# A phenylalanine on a helix, and the nanobody loops around it

The residue to watch on this target is a phenylalanine on a helix, exposed enough for several parts of a nanobody to crowd around it at once. The target is a protein from Chlorobium annotated as cyclic nucleotide-binding, and the sequence here may be just one domain of it. Every structure and every binding effect below comes from computation; nothing has been measured at the bench.

Target sequence: MIHEMAIQKLELEMQNEELLQAREELKEGLERFTRLYDFSPAGYVTLAYDSTIIEINLTGAKILGVERSLLAGDRFGRFITQNDLTIFNALLDRVFKLKKPGSCEVALMNCNASQREKEVDGAIPDQDSVKPRSLRIKAVASEDGQECLMVFLH

Starting nanobody (VHH): QVQLVESGGGLVQAGGSLRLSCTASGRTSRIRFMAWFRQAPGKEREFLATVDRFGVIIYYMDSVKGRFTISRDKGKNTVYLQMDSLKPEDTAVYYCTAFSPLSGLQLYWGQGTQVTVSS

Predicted complex (target, then binder):
Amino acid sequence: MIHEMAIQKLELEMQNEELLQAREELKEGLERFTRLYDFSPAGYVTLAYDSTIIEINLTGAKILGVERSLLAGDRFGRFITQNDLTIFNALLDRVFKLKKPGSCEVALMNCNASQREKEVDGAIPDQDSVKPRSLRIKAVASEDGQECLMVFLH
Amino acid sequence: QVQLVESGGGLVQAGGSLRLSCTASGRTSRIRFMAWFRQAPGKEREFLATVDRFGVIIYYMDSVKGRFTISRDKGKNTVYLQMDSLKPEDTAVYYCTAFSPLSGLQLYWGQGTQVTVSS
């Protein structure tokens, strides 16, 4: 009886140690993949059927030039030039209506630069602000067809 | 809600090769990365390689770069780890993982497959 209780106690202590190690390994794994997701060289975004941004990684927000907390609920198409909006909408149609993966290349608008007046009055032109930035986009639909998963590079 | 099943482990001689596979089932459409880890007896779990859903981001730890290759099937939720030039120190349980940033951060693990590299 006392011998059996000592064996059971040892087993419980070993199980407890295994649980603590598993919890720590889960935390380390989550931290690693959060860094890979957020600091990837590519932007990742998840869109609703109406192009509303559900989630975006930090690199994606940086590419769009807007703080990530301000992007939730905004429409991704708002950052694309009007000339290329048809190309982007065709990608969304392919992904959502045809349920096929797709890709496109579109130009970014300089929306966030317009919140601050251009430094036209004596500033040297900023070459990065003069050249249009383009995005190469790949996209697929989620299995339930409700979301579009995108990766994009400039 | 994602289940991962690894296969392809076993006993192999040093210098040999193995190909591990991992198939994800369930709510797989929200998975952004699939990856391989390993854990040798008495050591901490070690990240090896990862690939994103689109094949745009592929990353390897330096310890396996050039010897191991991660890949995935087109149109399927299966990821592979091709292991070449195996060494006894590669002996470990190899785990497949899947990461989804949606609906809270979710990291899924398989049960692991044993790889044993004999001298």
């Amino acid at each position: 009886m006392i011998h059996e209780m000592a064996i059971q106690k040892l087993e419980l202590e070993m199980q407890n140690e295994e649980l603590l190690q598993a919890r720590e390994e889960l935390k380390e794994g989550l931290e690693r993949f959060t860094r890979l997701y957020d600091f990837s060289p590519a932007g990742y975004v998840t869109l609703a059927y109406d192009s509303t941004i559900i989630e975006i990684n930090l690199t994606g927000a940086k590419i769009l030039g807007v703080e990530r907390s301000l992007l939730a609920g905004d429409r991704f198409g708002r950052f694309i030039t009007q000339n290329d909006l048809t190309i982007f909408n065709a990608l969304l149609d392919r992904v959502f209506k045809l349920k096929k993966p797709g890709s496109c290349e579109v130009a970014l608008m300089n929306c966030n630069a317009s919140q601050r007046e251009k430094e036209v009055d004596g500033a040297i032109p900023d070459q990065d602000s003069v050249k249009p930035r383009s995005l190469r986009i790949k996209a697929v639909a989620s299995e339930d067809g409700q979301e579009c998963l995108m990766v994009f590079l400039h | 809600q994602v289940q991962l099943v690894e296969s392809g482990g076993g006993l192999v001689q040093a210098g040999g090769s193995l190909r591990l596979s991992c198939t994800a089932s369930g709510r797989t459409s929200r998975i952004r990365f699939m990856a391989w880890f390993r854990q040798a007896p008495g050591k901490e779990r070690e990240f090896l390689a990862t690939v994103d859903r689109f094949g745009v981001i592929i990353y390897y730890m330096d310890s396996v770069k050039g010897r191991f290759t991660i890949s995935r099937d087109k149109g399927k939720n299966t990821v592979y780890l091709q292991m070449d030039s195996l060494k006894p120190e590669d002996t470990a349980v190899y785990y497949c993982t899947a990461f989804s940033p949606l609906s809270g951060l979710q990291l899924y693990w398989g049960q692991g497959t044993q790889v044993t590299v004999s001298s």

Numbering runs straight along each chain, so it won't match the usual antibody schemes. The phenylalanine is target Phe33. The binder has a Phe33 too, in CDR1, so I say which one I mean.

In the starting model, target Phe33 is touched by binder Phe33, Ala35, Phe37, Phe99 and Leu107. Beside it lie target Leu36, Tyr37 and Tyr44. Further along is a greasy strand surface, Val140, Leu149, Met150 and Val151, covered mostly by binder Phe54 in CDR2. The rim is acidic, and there binder Arg30 forms a salt bridge with target Glu147.

Each step tries its swaps on the current lead, the best design so far. Try calling each one before reading on.

## Step 1: R53T

Arg53 sits in CDR2 and lies against target Leu149. The swap puts a short, uncharged threonine there.

R53T is predicted to be helpful, and the design becomes the current lead. Thr53 itself has no steady contact with the target, while neighbouring Thr50 now touches target Phe33. A likely reason is that arginine's charge gains little beside a greasy leucine.

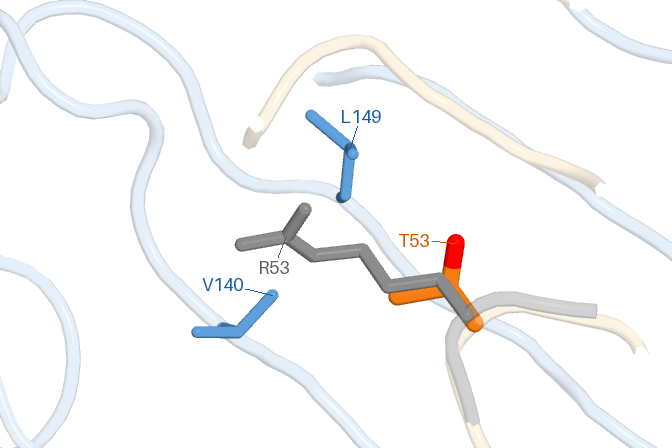
Close-up of R53T, with the old side chain in gray, the new one in orange and target residues Val140 and Leu149 in blue. Here and below, any dashes link polar atoms that lie close in one sampled model; a bond that most other predictions lack is treated as absent in the text.

## Step 2: F33I and P101F

In CDR1, binder Phe33 touches target Phe33, Leu36, Tyr37 and Tyr44. In CDR3, Pro101 rests against Tyr37. The swaps make the first side chain smaller and the second larger and aromatic.

Together they are predicted to be strongly harmful, so the current lead stays. The model offers no trustworthy placement of this variant, so its new contacts can't be read. Losing the aromatic ring at 33 may hurt, but the pair doesn't show which swap is to blame.

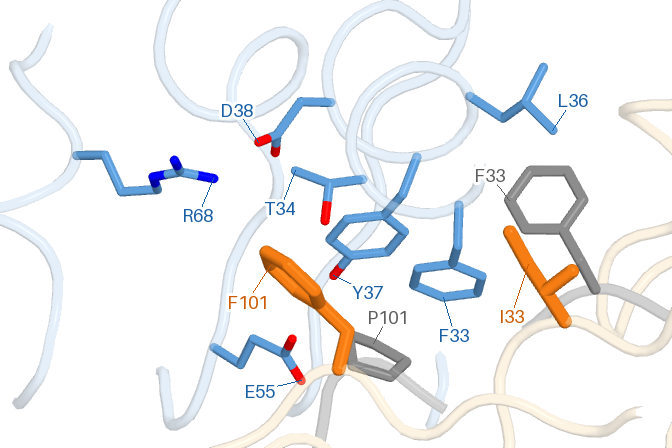
Close-up of F33I and P101F, with target residues including Phe33, Leu36, Tyr37 and Glu55.

## Step 3: T50G and F54D

Both positions are in CDR2. Thr50 touches target Phe33, and Phe54 covers Lys138, Ala139, Val140, Leu149, Met150 and Val151. One swap removes a side chain; the other trades a greasy ring for a negative charge.

The pair scores far below the current lead in the predictions, and the lead is kept. Again the modelled pose is too uncertain to interpret. A charge facing mostly nonpolar residues is a plausible problem, though T50G could contribute as well.

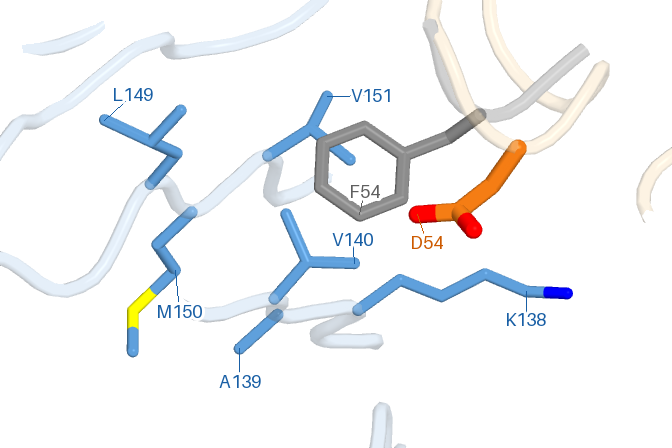
Close-up of F54D, with target residues Lys138, Ala139, Val140, Leu149, Met150 and Val151.

## Step 4: F54Y

Here Phe54 changes alone, over the same strand surface. Tyrosine keeps the aromatic ring and adds a hydroxyl group.

This small-looking swap is predicted to destabilize the complex badly, and the current lead is unchanged. No reliable set of contacts comes out of the model. My inference is that the added polar group is poorly suited to such a greasy surface.

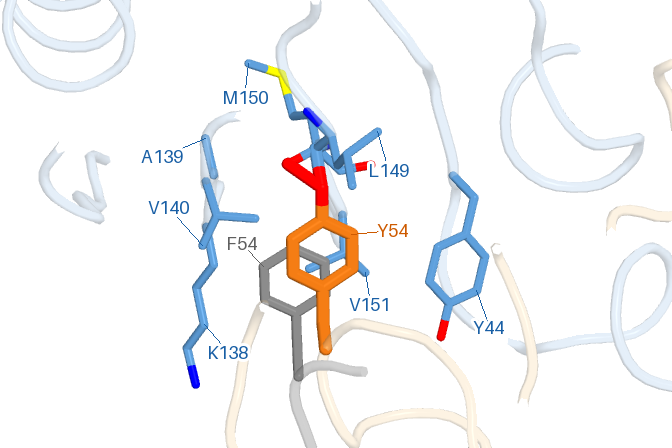
Close-up of F54Y, with target residues Tyr44, Lys138, Ala139, Val140, Leu149, Met150 and Val151.

## Step 5: R27N

Arg27, at the start of CDR1, makes only a faint contact with target Glu143. Asparagine is shorter and has no charge.

R27N is predicted to be damaging, by a clear but not extreme margin, so the lead carries on as it was. Asn27 has no steady contact, and nearby Arg32 loses its hydrogen bond to the backbone of target Val45. Losing a positive charge near the acidic rim may be part of the cause.

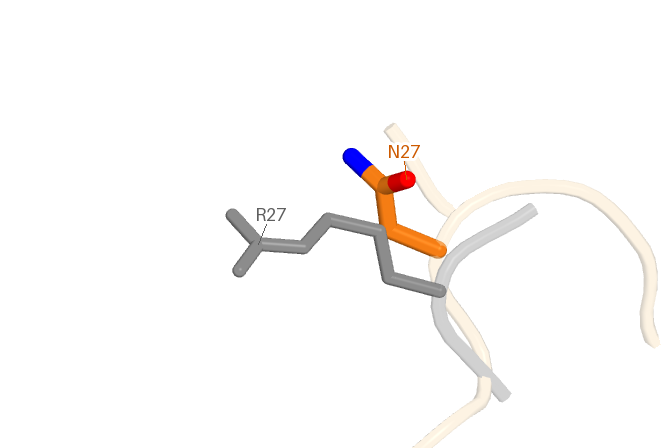
Close-up of R27N, with the old binder laid onto the new pose and no target residue close enough to be drawn.

## Step 6: A35G and D52R

Ala35 in CDR1 touches target Phe33. Asp52 in CDR2 hydrogen-bonds to target Tyr44 and lies against it. The swaps strip the first to glycine and reverse the charge of the second.

The double variant scores far below the current lead by prediction, and isn't carried forward. Its placement is too uncertain to list contacts. Reversing the charge beside Tyr44 is a reasonable suspect, but the two swaps aren't separated here.

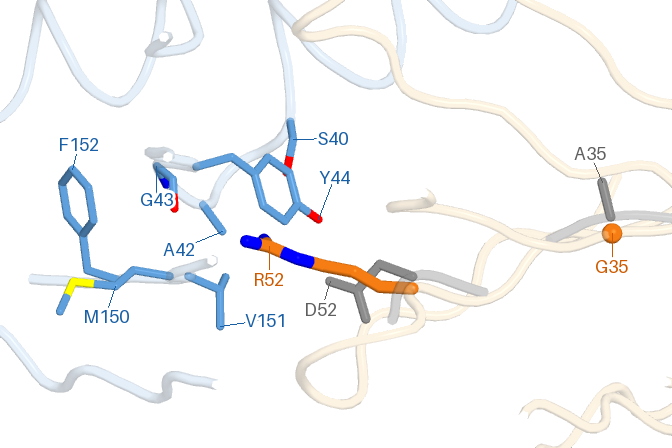
Close-up of D52R and A35G, with the variant laid onto the earlier design's pose and target residues including Ser40, Tyr44, Met150 and Val151.

## Step 7: S29L and F99P

Ser29 in CDR1 touches target Ser142. Phe99 in CDR3 reaches target Phe33, Thr34 and Tyr37. One swap adds a greasy side chain at the rim, and the other replaces an aromatic ring with proline.

The pair is predicted to be harmful, and the lead stays put. Leu29 now lies against Asp144, and Pro99 keeps only target Phe33. Arg30 gains a salt bridge with Glu55 and Arg32 a hydrogen bond to the backbone of Met150, but binder Phe47 lets go of target Arg32 and Phe33, and Phe54 of Met150. The smaller contact at 99 may matter, though the blame can't be divided.

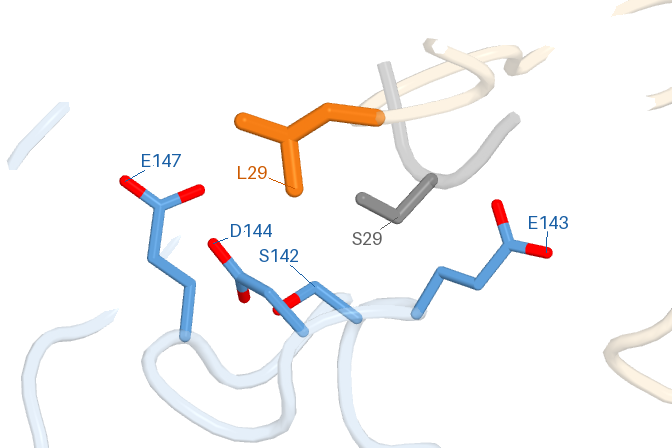
Close-up of S29L, with the old binder laid onto the new pose and target residues Ser142, Glu143, Asp144 and Glu147.

## Step 8: F33S and L105T

Binder Phe33 still touches target Phe33, Leu36, Tyr37 and Tyr44. Leu105 in CDR3 only grazes Leu30 and Thr34. Both swaps bring in smaller, more polar side chains.

Together they are predicted to destabilize the complex severely, so the lead holds. Ser33 just brushes target Phe33, while Thr105 grazes the same two residues as before. Ser29, Leu107 and Trp109 also lose contacts, with Ser142, Gly29 and Leu26 respectively. A small polar serine probably can't cover this greasy patch, but L105T isn't cleared of blame.

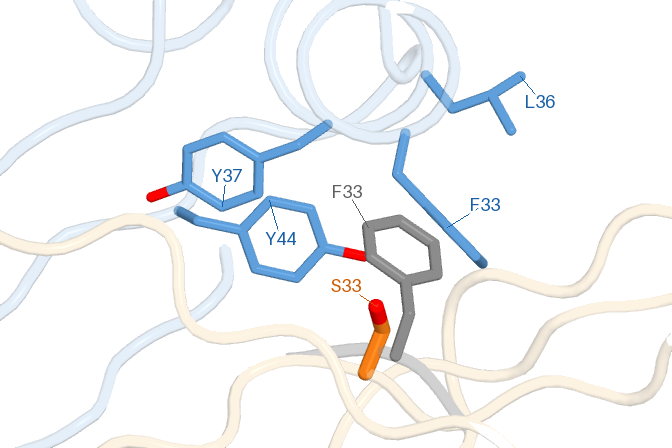
Close-up of F33S, with target residues Phe33, Leu36, Tyr37 and Tyr44.

## Step 9: D52F

Asp52 changes alone this time, giving up its hydrogen bond to target Tyr44 for a large aromatic ring.

The swap is predicted to be highly damaging, and the current lead remains. The model doesn't settle on a believable pose, so there are no new contacts to report. Phenylalanine's side chain can't form the hydrogen bond that aspartate made, which is a likely part of the loss.

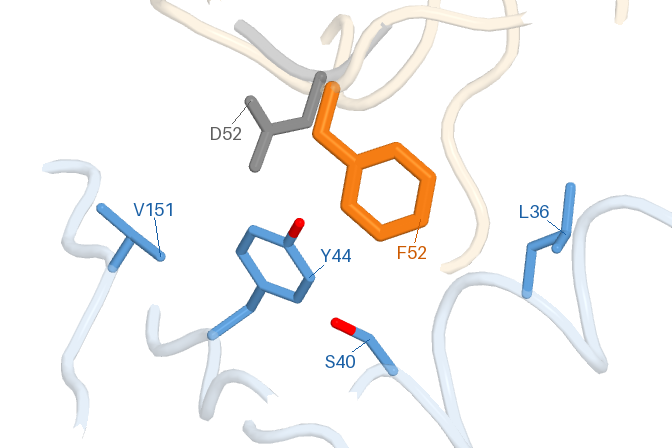
Close-up of D52F, with the variant laid onto the earlier design's pose and target residues Leu36, Ser40, Tyr44 and Val151.

## Step 10: L105A

Leu105 makes its light contact with target Leu30 and Thr34. Alanine keeps the position nonpolar but much smaller.

L105A is predicted to be advantageous, and it joins R53T in the current lead. Ala105 now sits firmly against Leu30. The smaller side chain may simply fit more closely there.

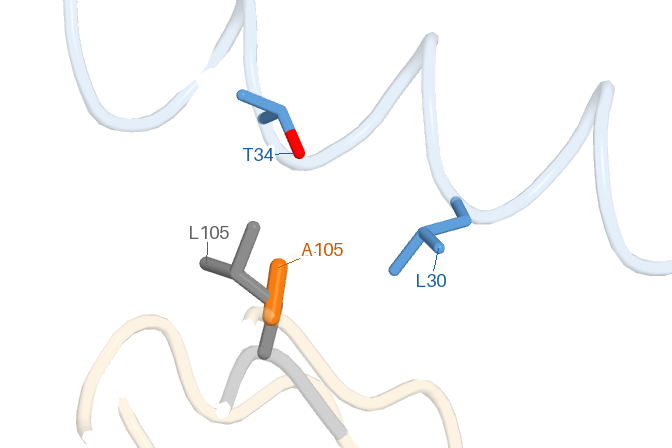
Close-up of L105A, with target residues Leu30 and Thr34.

## Step 11: D52N and A105I

Asp52 is still bonded to Tyr44, and Ala105 rests on Leu30. Asparagine is close to aspartate in size but neutral, while isoleucine brings bulk back to 105.

The two swaps are predicted to be very harmful in combination, so neither is kept. The modelled pose can't be trusted for contacts. The lost charge at 52 and the added bulk at 105 are both candidates, and this step can't choose between them.

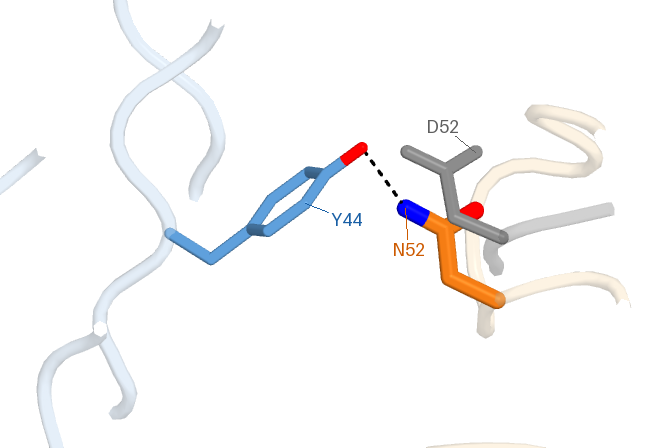
Close-up of D52N, with target residue Tyr44.

## Step 12: R32V and F33M

These are neighbours in CDR1. Arg32 lies against target Tyr37 and Leu149 and hydrogen-bonds to Thr46. Binder Phe33 has its usual four partners. Both swaps bring in nonpolar side chains, one short and one long and flexible.

The pair scores above the current lead in the predictions and replaces it. Val32 touches Tyr37, Tyr44 and Leu149. Met33 keeps target Phe33, Leu36 and Tyr44 but drops Tyr37. Thr53 now reaches Leu149, while Thr28 loses a hydrogen bond to Glu143. Nonpolar side chains suit these neighbours, which may outweigh the lost hydrogen bonds; the credit belongs to the pair.

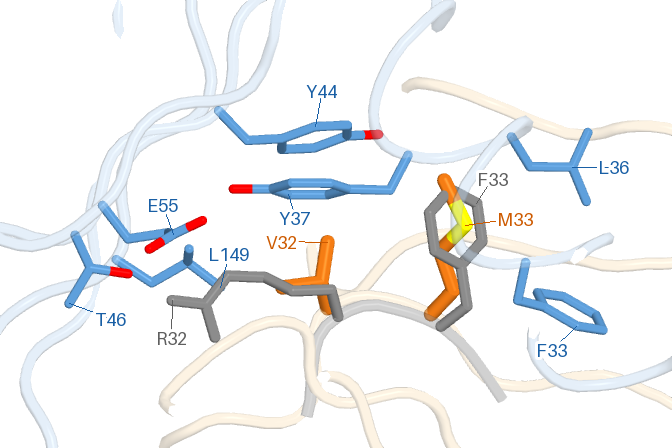
Close-up of F33M and R32V, with target residues including Phe33, Leu36, Tyr37, Tyr44 and Leu149.

## Step 13: D52I

Asp52 keeps its hydrogen bond and its packing against Tyr44 in the new lead. Isoleucine is greasy and uncharged.

By prediction this is a heavily damaging swap, and the lead is untouched. Ile52 still lies against Tyr44, without the hydrogen bond. Val32 and Phe54 both lose Leu149, and Met33 trades Tyr44 for Tyr37. Nonpolar contact alone doesn't seem to replace the polar one.

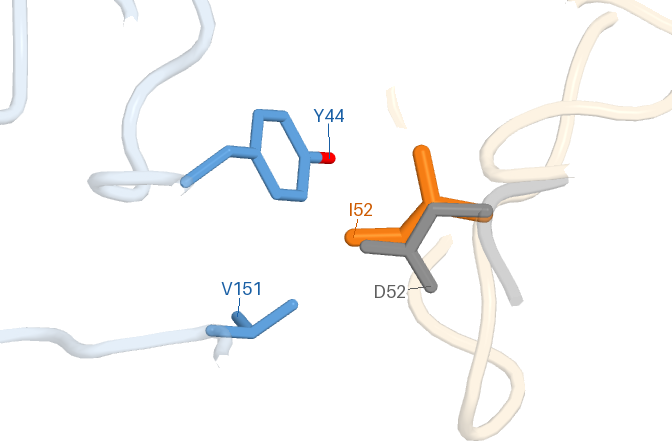
Close-up of D52I, with target residues Tyr44 and Val151.

## Step 14: D52S

The same aspartate becomes serine, which is small and neutral but can still hydrogen-bond.

D52S is predicted to be harmful, so Asp52 remains in the lead. Ser52 keeps both the hydrogen bond and the packing with Tyr44. Nearby, Met33 again trades Tyr44 for Tyr37, Ile57 gains Ser40 and Phe54 loses Met150. These contacts don't fully explain the drop; the missing negative charge is one possibility.

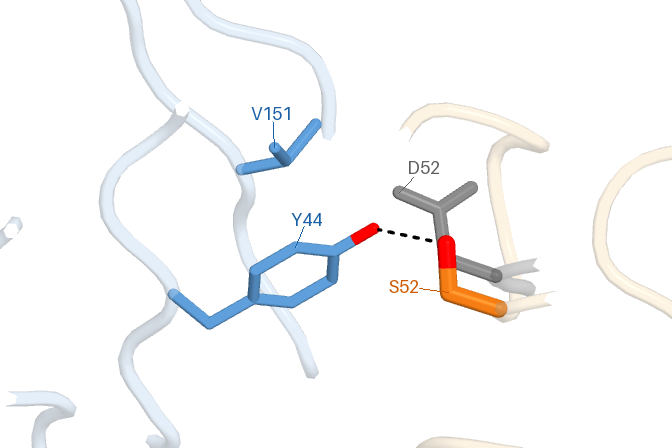
Close-up of D52S, with target residues Tyr44 and Val151.

## Step 15: S29V

Ser29 touches target Ser142 at the rim. Valine is nonpolar and slightly bulkier.

The swap is predicted to be tolerated, scoring about level, and the lead keeps its serine. Val29 has no steady contact with the target. That suggests the Ser142 contact contributes little.

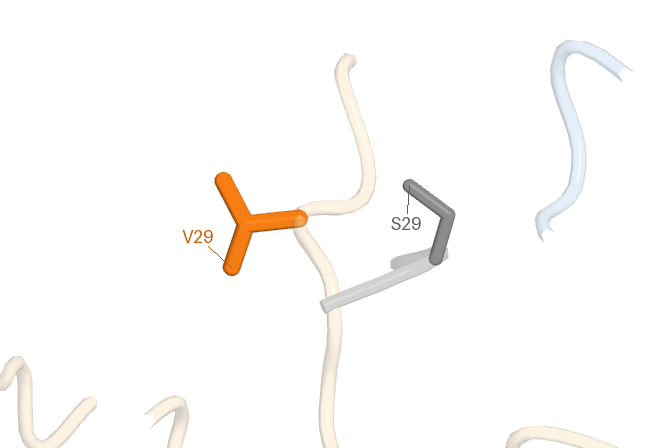
Close-up of S29V, with the old binder laid onto the new pose and no target residue close enough to be drawn.

## Step 16: F54L

Phe54 still spans its six strand residues. Leucine is smaller and not aromatic, but just as greasy.

F54L is predicted to be harmless, roughly matching the lead without displacing it. Leu54 keeps Lys138, Ala139, Val140 and Val151 and gives up Leu149 and Met150. Elsewhere, Thr28 regains Glu143, Met33 gains Tyr37 and Val56 gains Val151. Staying nonpolar seems to matter more here than keeping the ring.

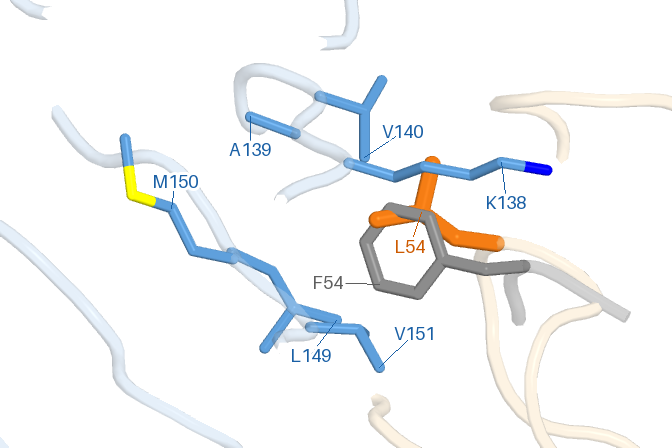
Close-up of F54L, with target residues Lys138, Ala139, Val140, Leu149, Met150 and Val151.

## Step 17: F54D

This swap appeared in step 3 beside T50G. Now it is alone, on the newer lead, facing the same six residues.

It is predicted to destabilize the complex greatly, and Phe54 stays. The pose is again too doubtful to yield contacts. F54D is therefore enough to do harm without T50G, most likely because it sets a charge against a greasy surface.

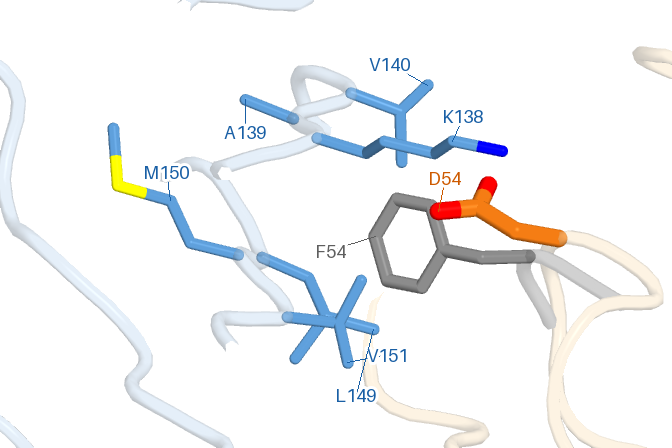
Close-up of F54D, with the variant laid onto the earlier design's pose and target residues Lys138, Ala139, Val140, Leu149, Met150 and Val151.

## Step 18: T50S and F99V

Thr50 touches target Phe33, and Phe99 touches Leu30, Phe33, Thr34 and Tyr37. Both swaps shorten the side chain.

The pair is predicted to be severely damaging, and the lead stands. Ser50 only skims target Phe33 and Leu36, and Val99 keeps target Phe33 alone. Pro101 gains Glu55, but Leu102 loses Thr46 and Leu107 loses Gly29. Less nonpolar surface around the helix fits the result, with the two swaps' shares unknown.

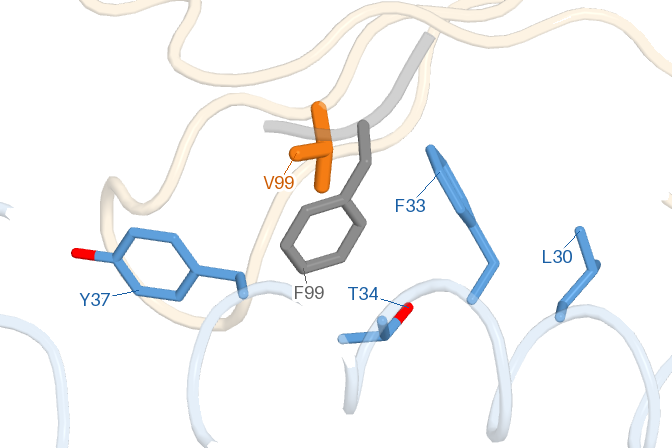
Close-up of F99V, with target residues Leu30, Phe33, Thr34 and Tyr37.

## Where the design ends up

The best design is the lead from step 12, carrying R32V, F33M, R53T and L105A. It is predicted to score far above the starting nanobody, with a confidently modelled interface.

Final design: QVQLVESGGGLVQAGGSLRLSCTASGRTSRIVMMAWFRQAPGKEREFLATVDTFGVIIYYMDSVKGRFTISRDKGKNTVYLQMDSLKPEDTAVYYCTAFSPLSGAQLYWGQGTQVTVSS

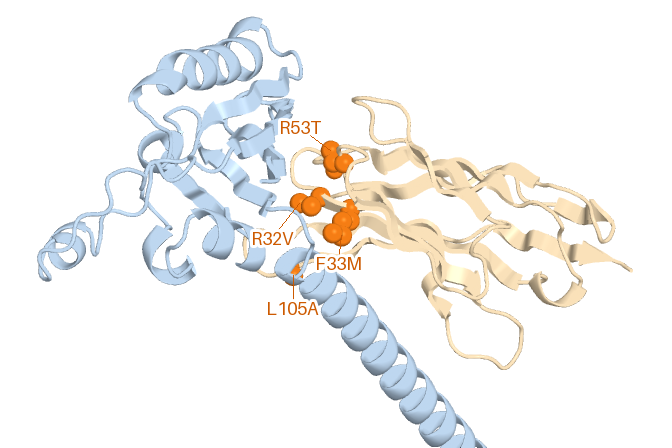
The whole final complex, with the target in pale blue, the binder in pale orange and the side chains that differ from the start as orange spheres.

## What this target wants from a binder

The predictions favor a greasy cluster around target Phe33. Position 33 does best with a large nonpolar side chain: methionine is in the final design, while isoleucine and serine each appear in failing pairs. Phe99 looks worth keeping, since proline and valine both shrink its contacts, though neither was tried alone. At 105, alanine beats leucine. Threonine and isoleucine fall in losing pairs, so their own effects are unclear.

Over the strand surface, position 54 should be nonpolar. Phenylalanine and leucine score about equally, while tyrosine and aspartate are strongly disfavored. At 53, threonine is preferred to arginine.

Position 52, facing target Tyr44, calls for aspartate. Phenylalanine, isoleucine and serine all score lower on their own, and arginine and asparagine do so in pairs. Serine's result warns that keeping a hydrogen bond in the model may not be enough.

At the acidic rim, Arg30 keeps its modelled salt bridge with Glu147, and Arg27 is better left alone. Position 29 is more forgiving, at least toward valine. Above all, avoid putting charge or extra polarity over the greasy strands, and avoid trading away Asp52.